A histidine on a short stretch of helix is the landmark of this binding site, with charged side chains nearby and a loop carrying aspartates, a leucine and a valine alongside. The target is a bacterial GCN5 family acetyltransferase, and the binder is an 80-residue helical minibinder. Every structure and every effect on binding described here is computed, and none has been measured.

The target sequence: MVSALTIRPATDHDGDAIGNLIKAVFSDYPGCVFDRHGEFPERDAIASSFAADHGHIWVVEDAQSRILGCLGVTYSPAIGKAELHKVYLDRATRGQGIAQRMLTTALNWLGQTHVDCTDIVLWTDIRFEAGHRFYEKCGFTRTGETRDLDDLSVSSEYRFAANPADIRARIRQS

The starting binder: SELEGLSEEELKKLLKEEFYKAIGKFALPVVKAIRAGEITPEQLKAIIEGLKKVIKESGIEPDDDVNDLVKHLENKLAAM

Predicted structure:
């Protein structure tokens, strides 16, 4: 049965549910482990943490108030760039355009809140291939940069970047 | 101070959180040594057994996330 999905701002009370979402998403990838206590210490202040970085975080909620997705954005006033963080979607949400709706929500927020934003960047695990395709479809390009994380999953990440206007134009055409 | 404002129950919760964080901090150099080929299967097995003993002797019930960390190391041992 297809559940009605709602996108709403996260609150500081959503941290445990977001952690459960991340754990569920990581379970689909061999070699990934979610160290909630070491990697997500800010979970009890998740919305406040994004606000402190000039940002915001949203969740995807079904009719039973289960959290099935999240997407956060931070903004650096010094360089005029936004960065996406904590972009996760439960597999049950696939095929419903929810990732694109979340990105649209974040772009609208950025356009209203940080009118001087010139770029959106993100880092994503090299193993998250469906995510790579989604970002490229939306107008992100790989910058060619990679980084290794000191984490239990031994993560390596690609960097993607886009101009917000290009993303908006691409989303309107689709 | 932050500690002065805590009930006994809140203090127990903080100590459990710090213990759980310490488990992850301990596991990180082990994972790095595995990646670098700097650890034998026998050494890794002994480390996992020692970690399980420390967790048991702490009297702190491991949560699902700590159990997943231990399983992560066991999976790496099995792949060697």

In the starting model, Glu17, Tyr20 and Lys21 of the binder's first helix gather around the target's His37, joined by Asp63 from a binder loop. Farther along the first helix, Leu28, Lys32 and Arg35 meet the target loop that runs from Asp150 to Val154. The binder's third helix sets Asp65 and Asp68 against the target's Lys23, Leu69 against its Leu152, and His72 against its Gly31 and Val33.

Each round makes a swap in the parent, meaning the best design so far, and compares the variant with that parent.

## Round 1: Lys76

Problem: Suppose the parent acquires K76M, in its third helix. Which way is binding predicted to move?

Solution: Upward, most likely. Lys76 has no lasting contact with the target, whereas methionine just grazes the target's Val154. A flexible, uncharged side chain is a reasonable neighbor for valine, though so light a touch may not be the whole explanation. K76M is carried forward.

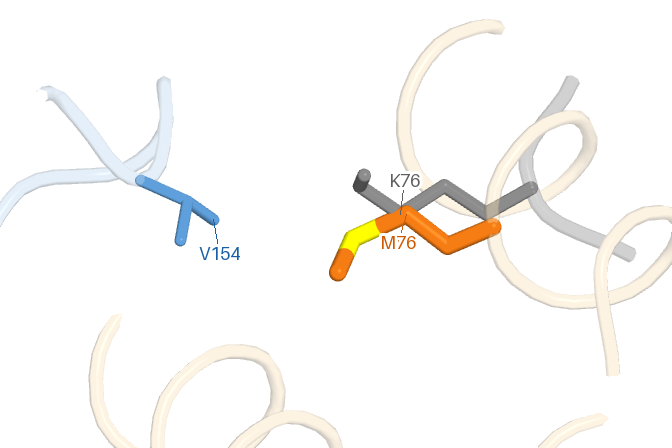
K76M beside the target's Val154, with the old side chain in gray, the new one in orange and target residues in blue. These views use one predicted model apiece and draw its polar contacts as dashes; the text goes by what most predictions agree on, which may be fewer bonds.

## Round 2: Val54

Problem: What does V54A, in the second helix, do to the binder's predicted affinity?

Solution: It raises it. Neither valine nor alanine makes steady contact with the target, so the interface offers no explanation. Alanine is smaller and favors helices more than valine does, and it may help the binder's own fold settle, but that is a guess. The parent now carries V54A/K76M.

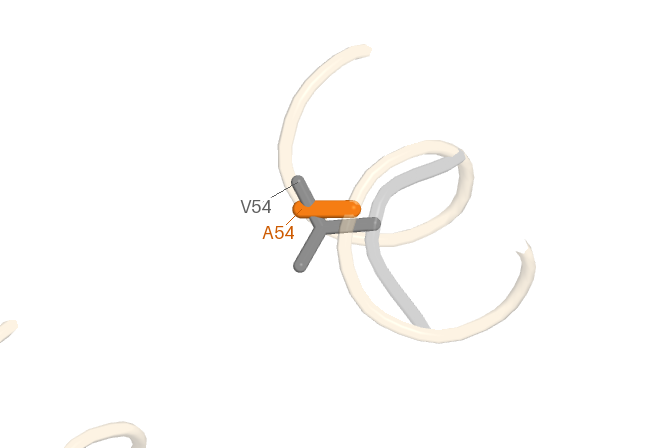
V54A, with no target residue close enough to be drawn.

## Round 3: Gly24

Problem: Does G24L, in the first helix, leave the modelled binding better or worse than the parent's?

Solution: Far worse. Gly24 lies just within reach of the target's Asp35 and Leu152, and with leucine in its place the complex can no longer be modelled with confidence. Glycine has only a hydrogen for a side chain, which lets a helix lie very close to another surface. Leucine probably needs room that isn't there. The parent keeps its glycine.

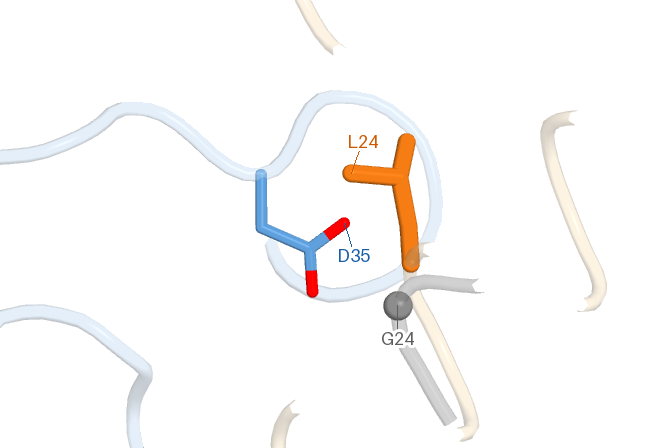
G24L with the target's Asp35.

## Round 4: Asp63

Problem: Is the computed effect of D63H, in the loop before the third helix, positive, negative or null?

Solution: Negative, and strongly so. Asp63 forms a hydrogen bond with the target's His37, while the variant yields no reliable bound arrangement. A small carboxylate is a natural partner for a histidine ring. A second histidine is bulkier and lacks the negative charge, so it plausibly disrupts that pairing. Asp63 stays.

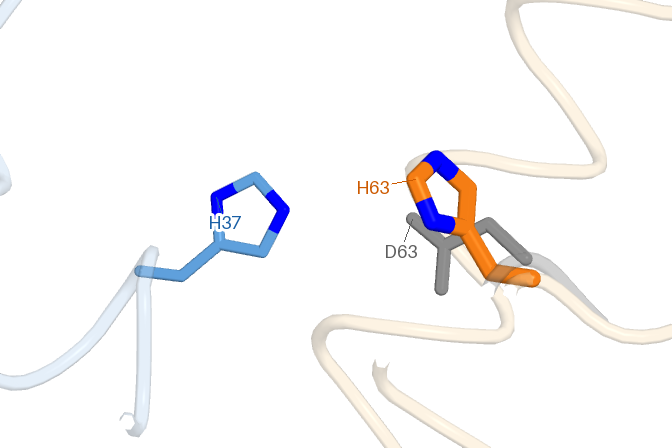
D63H with the target's His37.

## Round 5: Lys56

Problem: The claim is that the parent and its K56E variant are predicted to bind about equally. True or false?

Solution: True. This second-helix position holds no steady contact with the target as either lysine or glutamate. The swap reverses a charge, but apparently in a place where the target hardly feels it. With no gain, the parent is unchanged.

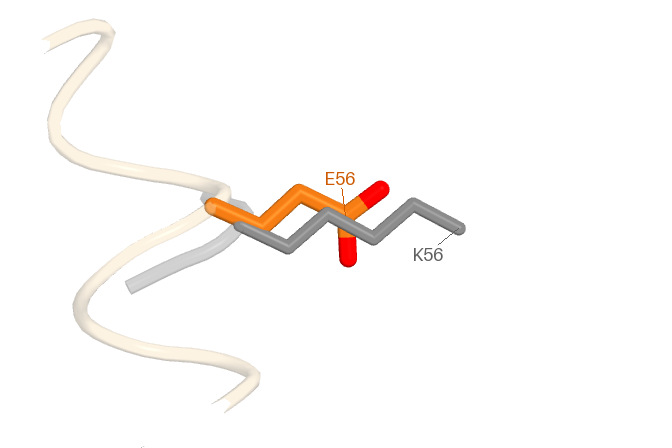
K56E, with no target residue near enough to appear.

## Round 6: Tyr20

Problem: If the parent takes on Y20I, in its first helix, where is binding expected to go?

Solution: Downward, and a long way. Tyr20 rests against the target's His37, and the isoleucine variant cannot be placed on the target with any confidence. Tyrosine offers a broad, flat ring for histidine to lean on. Isoleucine is hydrophobic too, but it is shorter and branches near the backbone, so it probably cannot supply the same surface. The swap is dropped.

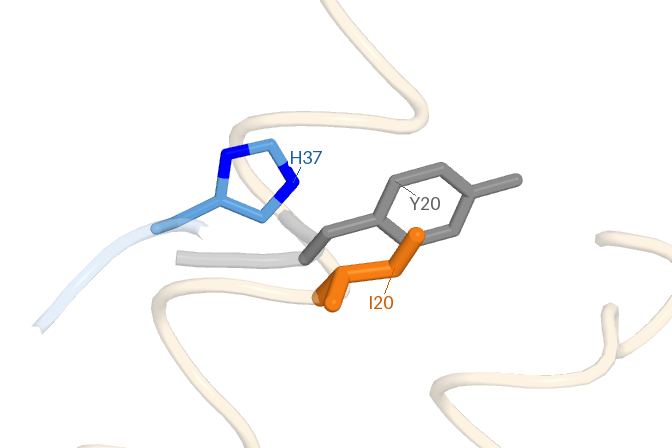
Y20I with the target's His37.

## Round 7: Tyr20 again

Problem: What does Y20P do to the computed affinity?

Solution: It lowers it sharply. Once more the tyrosine that meets the target's His37 is gone, and no trustworthy model of the complex emerges. Proline also lacks the backbone NH that a helix uses for hydrogen bonding, so it may bend the first helix as well. Since isoleucine also fares so poorly, losing the tyrosine could be reason enough. The parent keeps Tyr20.

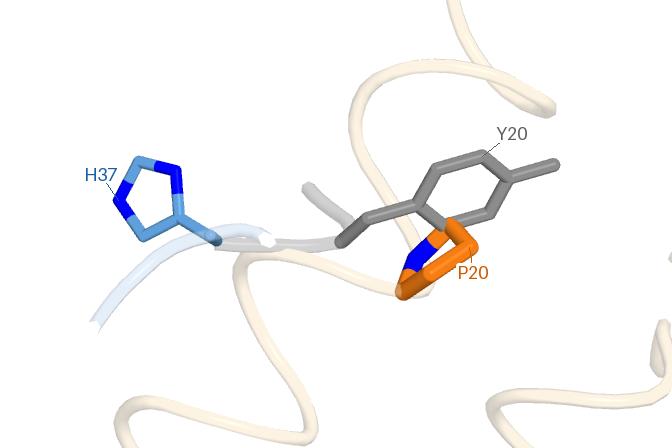
Y20P with the target's His37.

## Round 8: Leu77

Problem: Is the binder predicted to bind better or worse with L77A, near the end of its third helix?

Solution: Neither, as binding looks about equal. Leucine has no persistent contact with the target here, and nor does alanine. Although it sits next to Met76, this position seems able to shed most of its side chain without consequence for the interface. The parent stands.

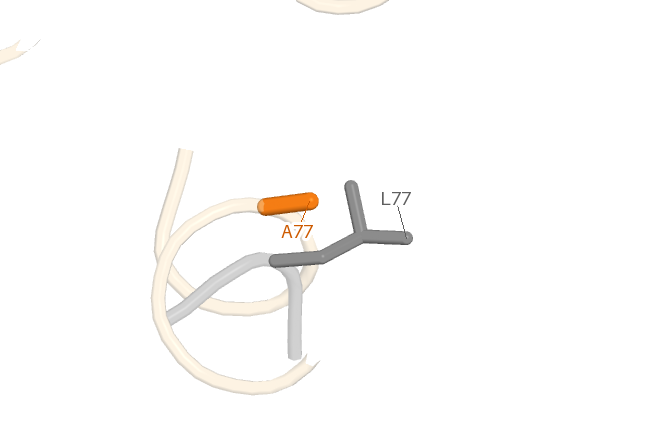
L77A, with no target residue within drawing range.

## Round 9: Asp65

Problem: Does D65Y, early in the third helix, have a positive, negative or null effect on predicted affinity?

Solution: Null, despite a good deal of rearrangement. Asp65 forms salt bridges with the target's Lys23 and Arg36. Tyrosine gives these up and instead lies against the target's Gly19, Lys23, Phe34 and Arg36, making hydrogen bonds to the backbone of Gly19 and Asn20 and to the Asn20 side chain.

The changes spread. The binder's Glu17 picks up a salt bridge with the target's Arg36 but no longer nestles against His37, and the binder's Leu69 now reaches the target's Val33 and Asp35. Gains and losses appear to cancel, a reminder that a busier interface need not be a better one. Asp65 is retained.

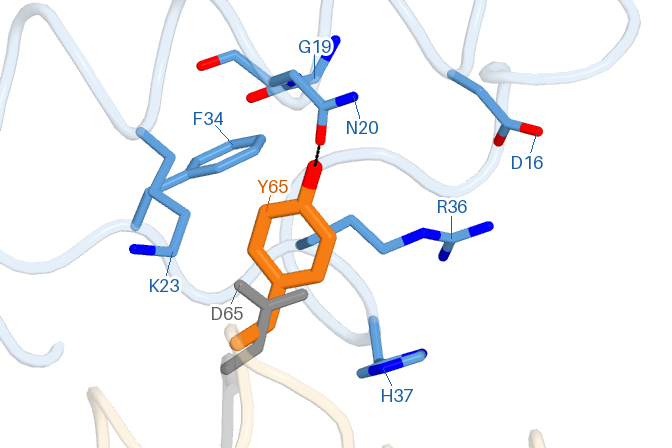
D65Y among the target's Asp16, Gly19, Asn20, Lys23, Phe34, Arg36 and His37.

## Round 10: Lys53

Problem: True or false: the K53E variant and the parent bind about equally in the model?

Solution: True. Like position 56, this second-helix position makes no sustained contact with the target before or after its charge is flipped. Both lysine and glutamate sit comfortably in helices, and the target seems indifferent to the choice. The swap is not taken up.

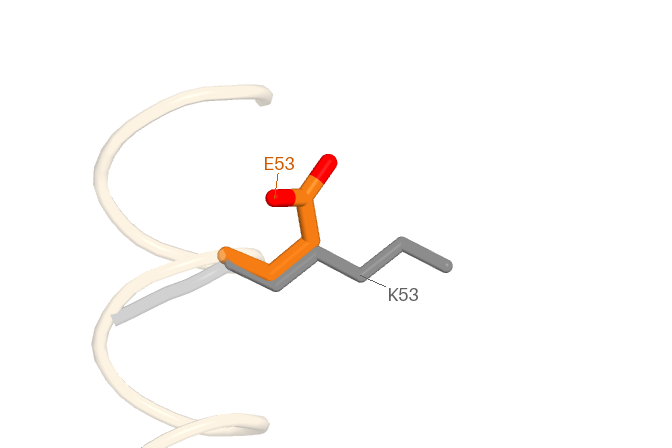
K53E, with no target residue close enough to show.

## Round 11: His72

Problem: Imagine the parent with H72F in its third helix. In which direction would predicted binding shift?

Solution: Probably in none, as it stays flat. His72 lies against the target's Gly31 and Val33 and forms a hydrogen bond to the backbone of Leu152. Phenylalanine cannot make that bond, but it still covers Gly31 and Val33. Either the bond adds little or the more hydrophobic ring makes up for it. The parent keeps histidine.

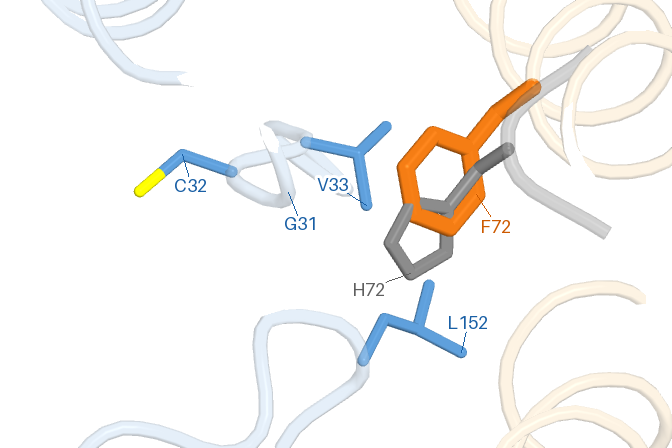
H72F with the target's Gly31, Cys32, Val33 and Leu152.

## Round 12: Glu17

Problem: What is E17Q, in the first helix, expected to do to affinity?

Solution: Lower it. Glu17 leans on the target's His37, forms a hydrogen bond with it and makes a salt bridge with Arg43. Glutamine is nearly the same size and shape, yet it holds none of these contacts steadily. The negative charge is presumably what draws the side chain into place between its partners. Glu17 stays.

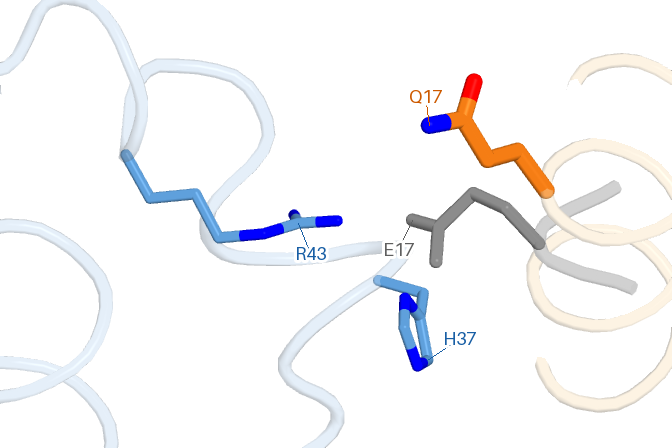
E17Q with the target's His37 and Arg43.

## Round 13: His72 again

Problem: Does H72N leave computed binding better or worse than the parent's?

Solution: Worse. Asparagine still touches the target's Val33, but it loses histidine's contact with Gly31 and the hydrogen bond to the Leu152 backbone. Elsewhere, the binder's Arg35 ends up near the target's Arg127, an unfavorable meeting of positive charges. Phenylalanine loses the same hydrogen bond with no net cost, which suggests that a ring broad enough to span Gly31 and Val33 matters more than polarity. The swap is set aside.

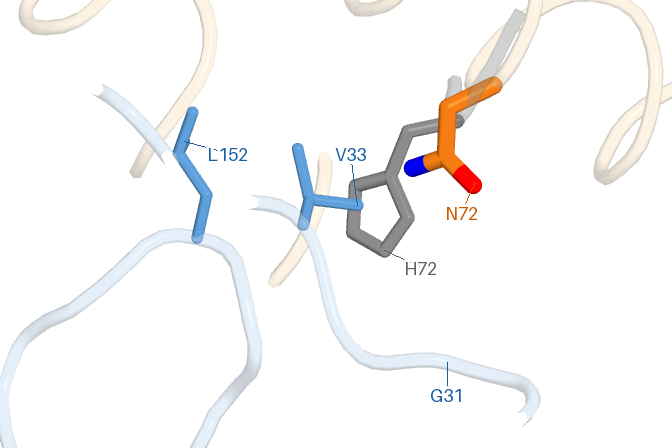
H72N with the target's Gly31, Val33 and Leu152.

## Round 14: Leu28

Problem: Is the modelled effect of L28Q, in the first helix, positive, negative or null?

Solution: Negative, by a wide margin. Leu28 fits against the target's Asp150, Asp151 and Leu152, while glutamine keeps only Leu152. Aspartates might seem to invite a polar partner, but the result suggests that this loop is better served by a branched, hydrophobic side chain that fills its contour. Leu28 remains.

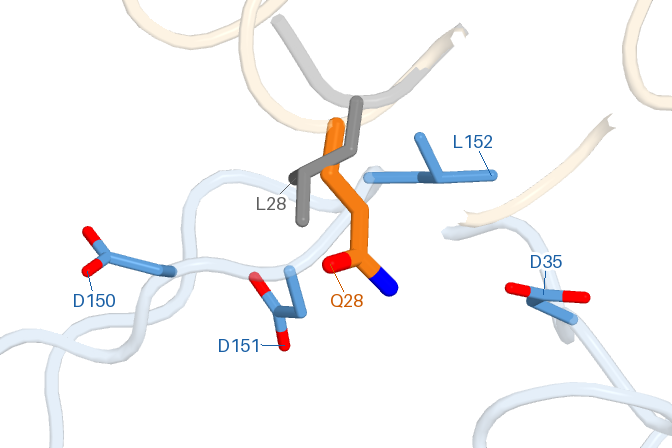
L28Q with the target's Asp35, Asp150, Asp151 and Leu152.

## Round 15: Tyr20 revisited

Problem: Here the claim is that Y20W leaves predicted binding about where the parent has it. True or false?

Solution: False. The variant is predicted to bind worse, though the drop is smaller than with isoleucine or proline. Tryptophan sits against the target's His37 just as tyrosine does, so the contacts alone don't explain the loss. Taken together, the swaps here suggest that an aromatic ring preserves the binding arrangement and that tyrosine's size or hydroxyl suits it better. Tyr20 is kept.

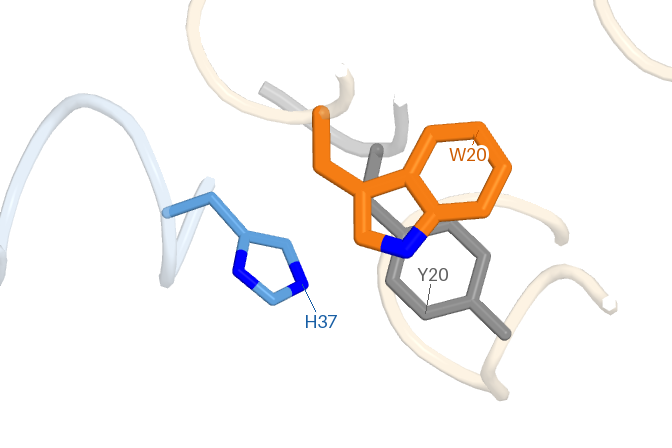
Y20W with the target's His37.

## Round 16: Leu69

Problem: If the parent acquires L69I, in its third helix, which way should the binding prediction move?

Solution: Upward, most likely. Leu69 touches the target's Leu152, and isoleucine keeps that contact while also reaching Asp35. The binder's His72 now settles against Leu152 as well. The two side chains are isomers, so shape is the likely cause, with the shifted branch seeming to give a closer fit. L69I is carried forward.

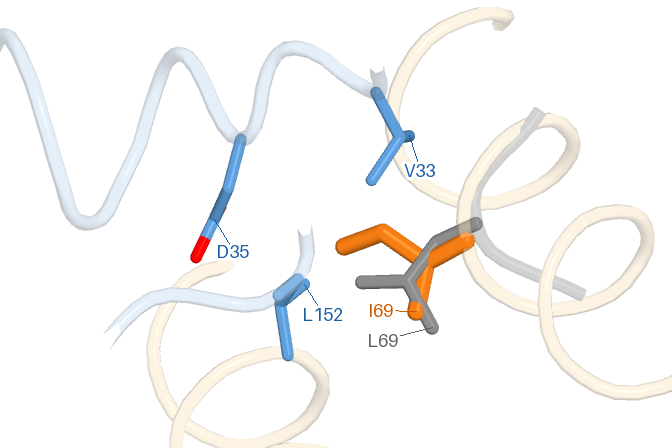
L69I with the target's Val33, Asp35 and Leu152.

## What this target wants

The best design is V54A/L69I/K76M. It is predicted to bind far better than the starting binder, and its interface is modelled with confidence.

Its sequence: SELEGLSEEELKKLLKEEFYKAIGKFALPVVKAIRAGEITPEQLKAIIEGLKKAIKESGIEPDDDVNDIVKHLENMLAAM

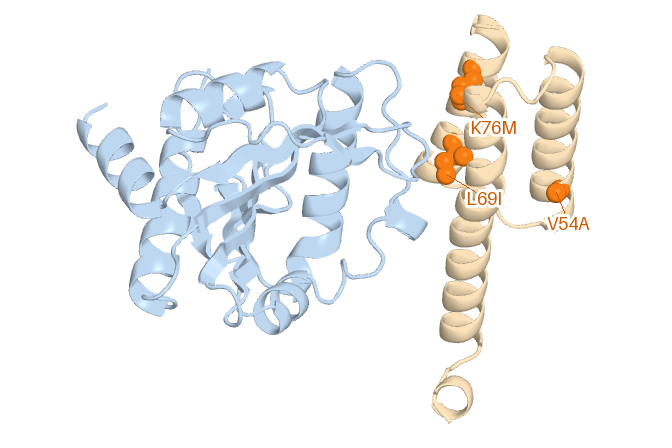
The whole final complex, with the target in pale blue, the binder in pale orange and the side chains that differ from the start as orange spheres.

Around the target's His37, the predictions favor acidic side chains at binder positions 17 and 63 and a tyrosine at 20, with Glu17 also pairing with the target's Arg43. Around the target's Leu152, they favor well-fitted hydrophobic side chains, namely leucine at 28 and isoleucine at 69, with glycine leaving room at 24. Position 72 does best with a ring, either histidine or phenylalanine, over the target's Gly31 and Val33.

At the edges, the predictions prefer methionine to lysine at 76, near the target's Val154, and alanine to valine at 54, for reasons the contacts don't reveal. Position 65 accepts aspartate or tyrosine beside the target's Lys23 and Arg36, and positions 53, 56 and 77 tolerate the swaps tried. The predictions argue against adding bulk at 24, removing the charge at 17 or 63, replacing the tyrosine at 20, and putting a polar amide at 28 or 72.